User: One glutamate on a target helix is surrounded by binder side chains. The target is the UPF0235 protein ENG12_04990 from an Altiarchaeales archaeon: MKVLKCIRSRKDGVVIDILVTPDSKREGFRYDEGSGRLRVWVSEPASKGKANKAILKKFSKIFGNCEIISGKSSRRKTILIKGACIEEVVRIFRRLE

The starting minibinder is: NRKMTKGEMKAEIALLRDLLRQLLESKREAKEAGASEARIRLSNMLIGETRRKIRELERRLAQ

How do they meet?

Reply: That glutamate is target E87, approached by both binder helices. Nearby target residues include L4, K5, S9, R91 and R94. The structures, and every verdict on whether binding rises, falls or holds, come from computation rather than measurement. Each candidate carries binder substitutions and is compared with the reference, the best design so far.

User: Can the candidate with R to H at position 2 out-bind the reference?

Reply: No, a tie is predicted. Neither side chain makes lasting target contact from this loop, so R2 stays.

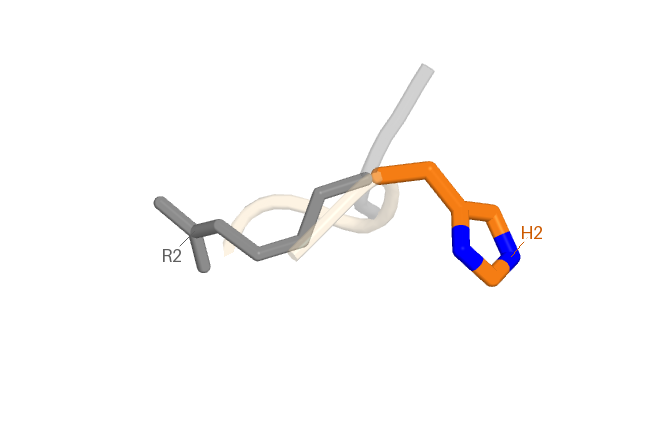
R to H at position 2, with old gray, new orange, and no target residue (otherwise blue) near enough to draw. Only one of the repeated predictions is pictured each time, with dashes for its possible hydrogen bonds; the description keeps to bonds found in a majority of the models.

User: Is binding better after A to S at position 38, or not?

Reply: Not better; it is predicted to be unchanged. This second-helix position has no steady target partner, with or without the hydroxyl.

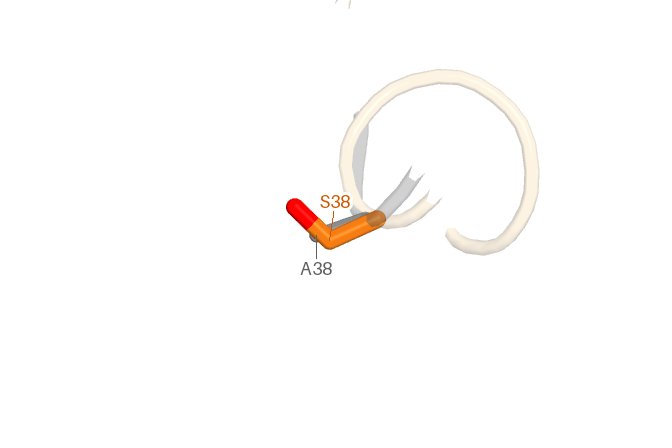
A to S at position 38, with no target residue nearby.

User: Is binding lower or higher after L to Q at position 23?

Reply: Lower, in the prediction. L23, on the first helix, rests against target E87, while the candidate has no reliable pose. A polar amide may cover the glutamate's carbon stem less well.

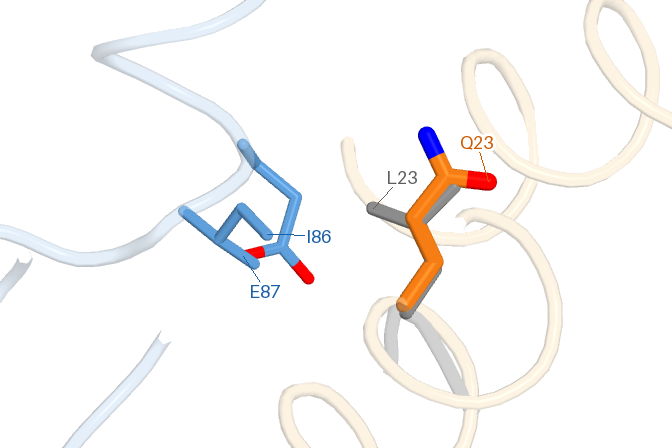
L to Q at position 23, beside target I86 and E87.

User: Can R to V at position 39 with S to G at position 43 beat the reference?

Reply: No, it is predicted to fall short. From the second helix, R39 forms a salt bridge with target E87 and S43 hydrogen-bonds to it. Neither replacement side chain can do that, but the pose is uncertain and the effects are inseparable.

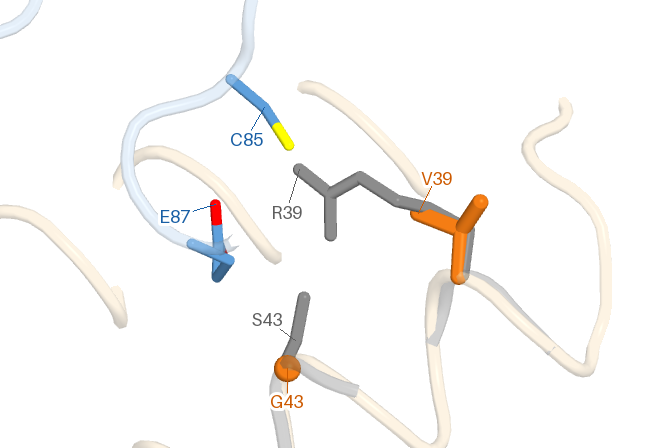
R to V at position 39 and S to G at position 43, near target C85 and E87.

User: Do L to E at position 15 and Q to F at position 22 improve binding, or not?

Reply: Not. Predicted binding is worse. On the first helix, L15 leans on target K5 and Q22 hydrogen-bonds to the backbone of target S9. No dependable pose emerges; the added charge or the missing amide could be responsible.

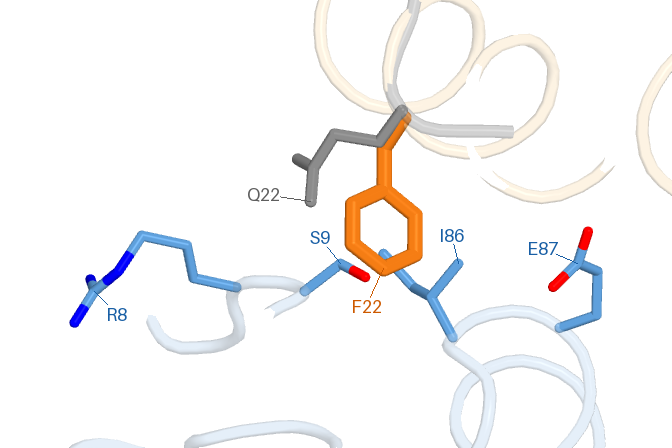
Q to F at position 22, near target R8, S9 and I86.

User: Lower or higher after L to Y at position 23 and S to Y at position 26?

Reply: Lower, as modelled. L23 touches target E87, and S26, a turn along, hydrogen-bonds to it. Two rings may crowd the glutamate, though the candidate's placement is uncertain.

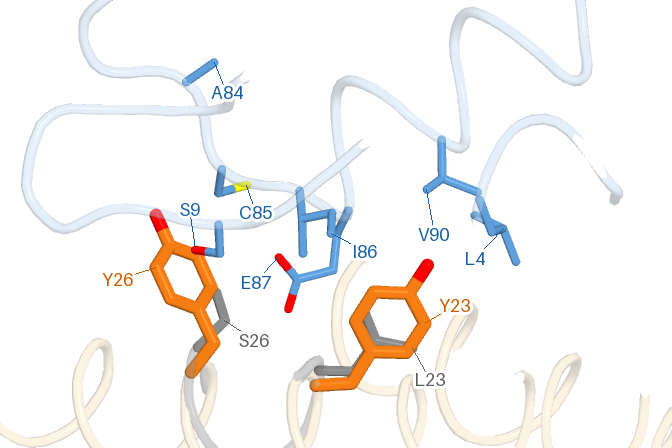
L to Y at position 23 and S to Y at position 26, around target I86 and E87.

User: Can M to I at position 9 with L to F at position 15 out-bind the reference?

Reply: Yes, by a large predicted margin. F15 keeps the leucine's contact with target K5 and also reaches target L4, while first-helix position 9 has no steady contact before or after. Broader nonpolar coverage by the ring is the likely reason, though neither substitution is tested alone. Both enter the reference.

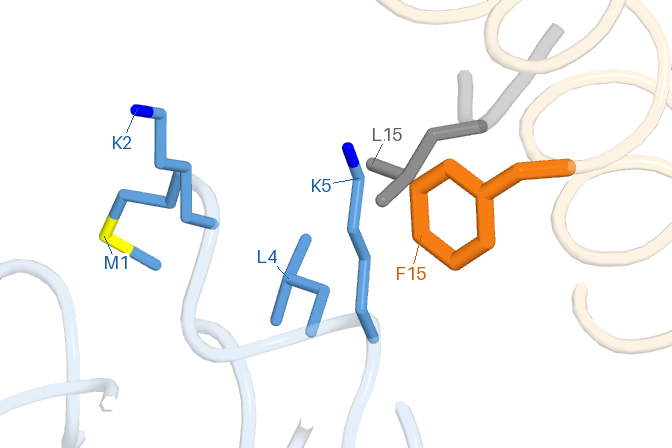
L to F at position 15, beside target L4 and K5.

User: Is binding better after K to Y at position 27 and R to V at position 39, or not?

Reply: Not. It is predicted to be far worse. K27, on the first helix, only grazes target E87, whereas R39 pairs with its charge. Added bulk or valine's poor fit in helices might matter, but there is no trustworthy pose to tell.

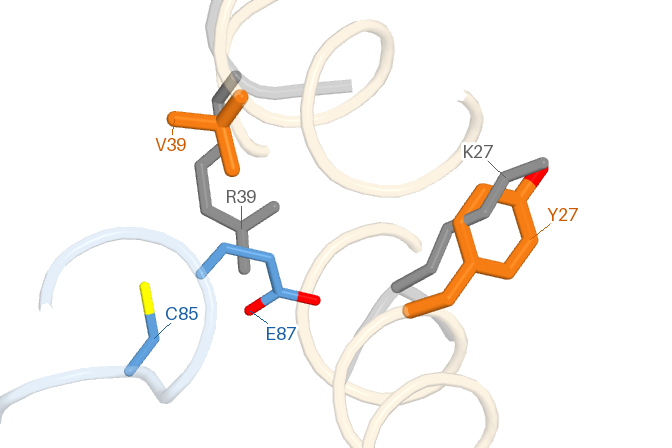
K to Y at position 27 and R to V at position 39, near target C85 and E87.

User: Which way does binding go after L to Q at position 46 and E to K at position 49?

Reply: Much lower, by prediction, with no settled pose. On the second helix, L46 lies against target E87 and V90, and E49 forms a salt bridge with target R94. Glutamine may weaken the nonpolar contact, and lysine may repel the arginine.

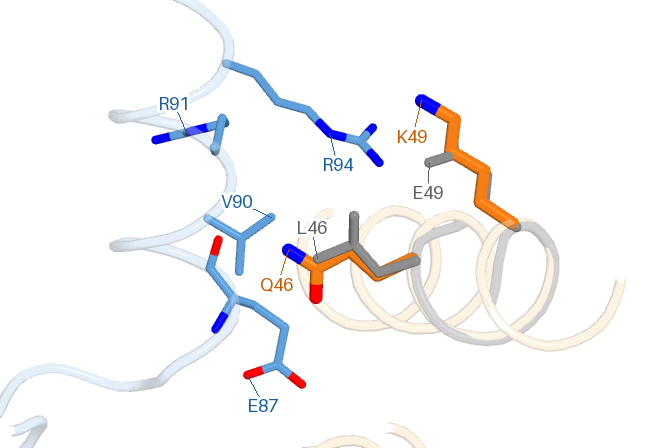
L to Q at position 46 and E to K at position 49, facing target V90 and R94.

User: Can S to Y at position 43 outdo the reference?

Reply: No, it is predicted to fall far short, and its pose is unreliable. S43 sits against target E87 and hydrogen-bonds to it. Tyrosine also has a hydroxyl, but its ring probably cannot fit there.

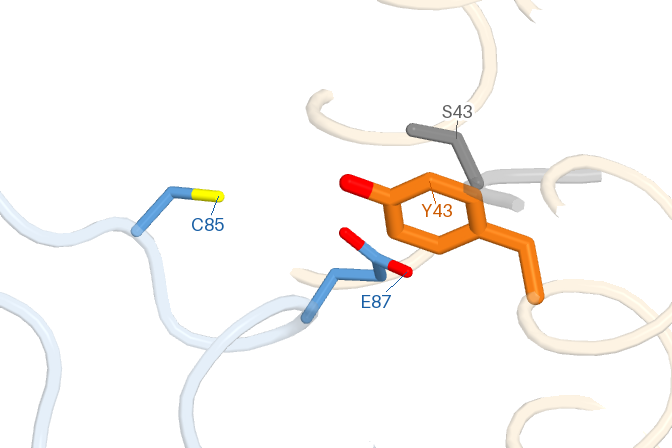
S to Y at position 43, near target C85 and E87.

User: Is binding better after F to H at position 15, or not?

Reply: Not. The computed result is much worse, without a dependable pose. F15 covers target L4 and K5, and a smaller, polar ring presumably suits their hydrocarbon parts poorly.

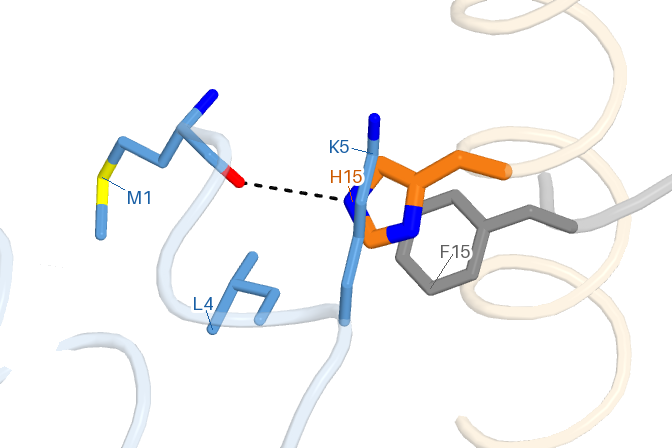
F to H at position 15, beside target L4 and K5.

User: Lower or higher after L to Y at position 42?

Reply: Higher, the prediction says. On the second helix, Y42 keeps the leucine's contacts with target E87 and R91 and adds a hydrogen bond to the R91 backbone. That bond plausibly outweighs binder S43 no longer nestling against target E87. Y42 joins the reference.

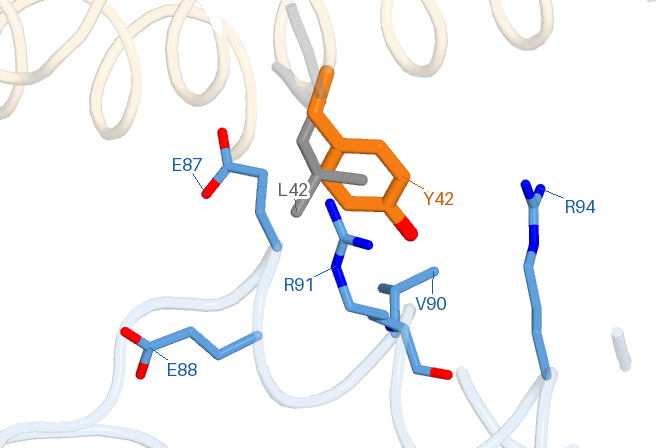
L to Y at position 42, near target E87 and R91.

User: Can K to M at position 27 with R to K at position 39 out-bind the reference?

Reply: No, it is expected to fall well short. M27 skims target E87 as lysine does. K39 keeps the positive charge but loses the salt bridge and merely brushes target C85. Binder S43 regains its close fit against target E87. Neither substitution can be blamed alone.

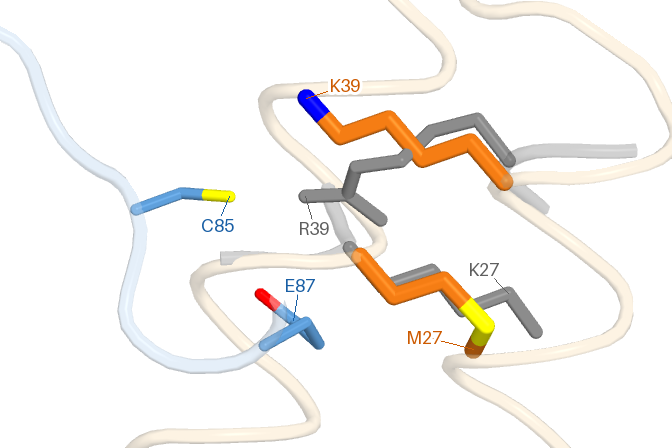
K to M at position 27 and R to K at position 39, near target C85 and E87.

User: Do Y to L at position 42 and T to A at position 50 help binding, or not?

Reply: Not. It is predicted to be worse. L42 still meets target E87 and R91 but lacks the backbone hydrogen bond, the likely cost. Position 50, on the same helix, has no steady contact either way.

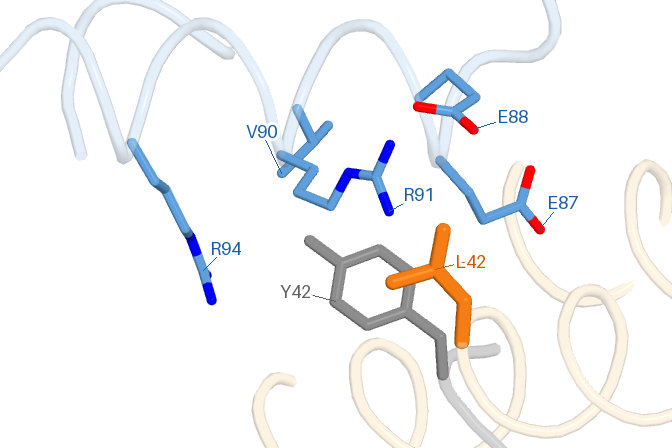
Y to L at position 42, near target E87 and R91.

User: Is binding lower or higher after R to L at position 39?

Reply: Neither; it is predicted to be essentially the same. L39 trades the salt bridge with target E87 for contact with target C85. Binder S43 settles against target E87, but Q22 loses touch with target I86, L23 with target E87, and Y42 loses its hydrogen bond. The contacts don't readily explain the tie, though the salt bridge appears dispensable here. R39 stays.

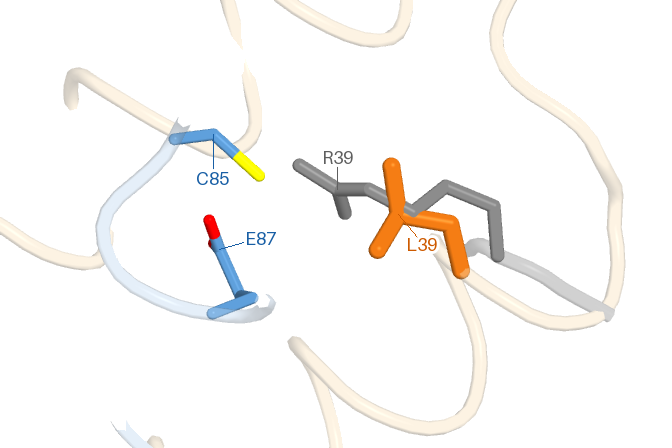
R to L at position 39, near target C85 and E87.

User: Can Q to K at position 22 with Y to N at position 42 beat the reference?

Reply: No, it trails far behind in the prediction, with no credible pose. Q22 bonds to the backbone of target S9 and touches target I86, while Y42 bonds to the backbone of target R91. Lysine cannot mimic an amide, and asparagine may be too short.

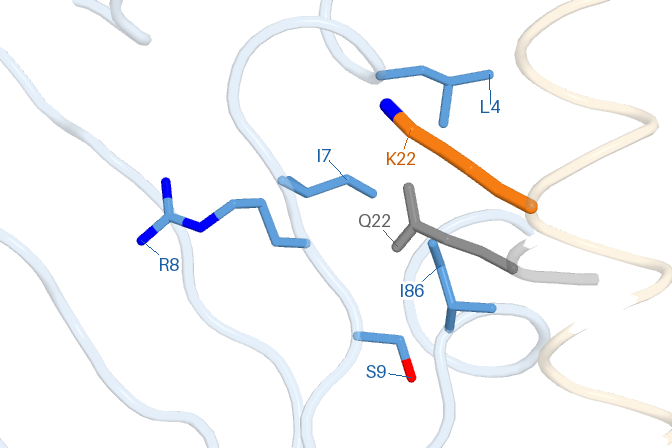
Q to K at position 22, near target S9 and I86.

User: Is binding better after L to Y at position 19 and Y to L at position 42, or not?

Reply: Better, yes, as predicted. L19, on the first helix, scarcely reaches target L4 and I86, whereas Y19 lies against both and target V90. L42 keeps its contacts but gives up the hydrogen bond. Since leucine there was previously inferior to tyrosine, the gain points to Y19 filling this nonpolar patch. The candidate becomes the reference.

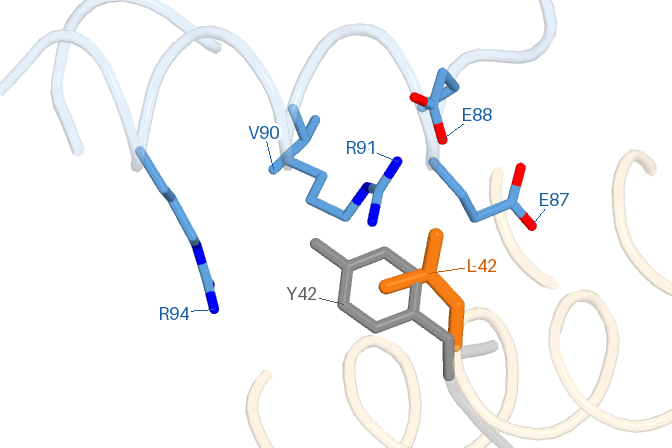
Y to L at position 42, near target E87 and R91.

User: Lower or higher after F to Y at position 15 and Y to L at position 19?

Reply: Far lower, as computed, and the pose is uncertain. F15 covers target L4 and K5, and leucine gives up Y19's reach across the nonpolar patch. Yet an earlier reference, identical except for F15, holds its pose with L19, so the hydroxyl at position 15 also seems unwelcome.

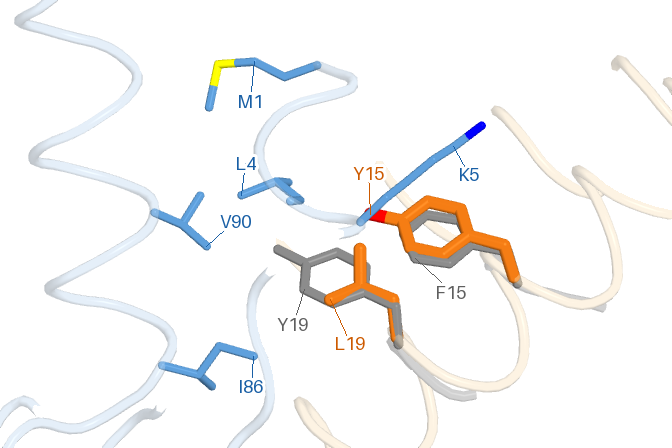
F to Y at position 15 and Y to L at position 19, near target L4, K5, I86 and V90.

User: Which design is best overall?

Reply: The one carrying I9, F15 and Y19, predicted to bind far better than the start, with a confidently modelled interface: NRKMTKGEIKAEIAFLRDYLRQLLESKREAKEAGASEARIRLSNMLIGETRRKIRELERRLAQ

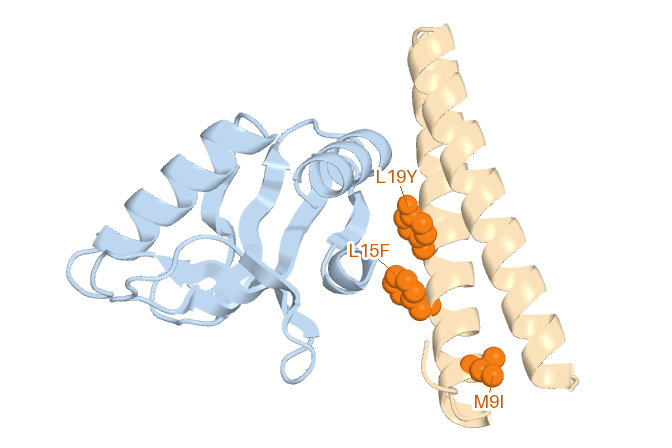
The final complex, target pale blue and binder pale orange, with side chains that differ from the start as orange spheres.

User: What does this target want from a binder?

Reply: The predictions favor aromatic coverage of its nonpolar patch: binder F15 over target L4 and K5, and Y19 over target L4, I86 and V90. Around target E87, they favor small hydrogen-bonding S26 and S43, nonpolar L23 and L46, and arginine or leucine at position 39. Tyrosine at position 42 helps alongside L19 but is untested with Y19.

At the edges, binder Q22 bonds to the backbone of target S9, while binder E12 and E49 pair with target K5 and R94, though none is varied alone. The predictions discourage polar rings at position 15, glutamine at position 23 and bulk at position 43.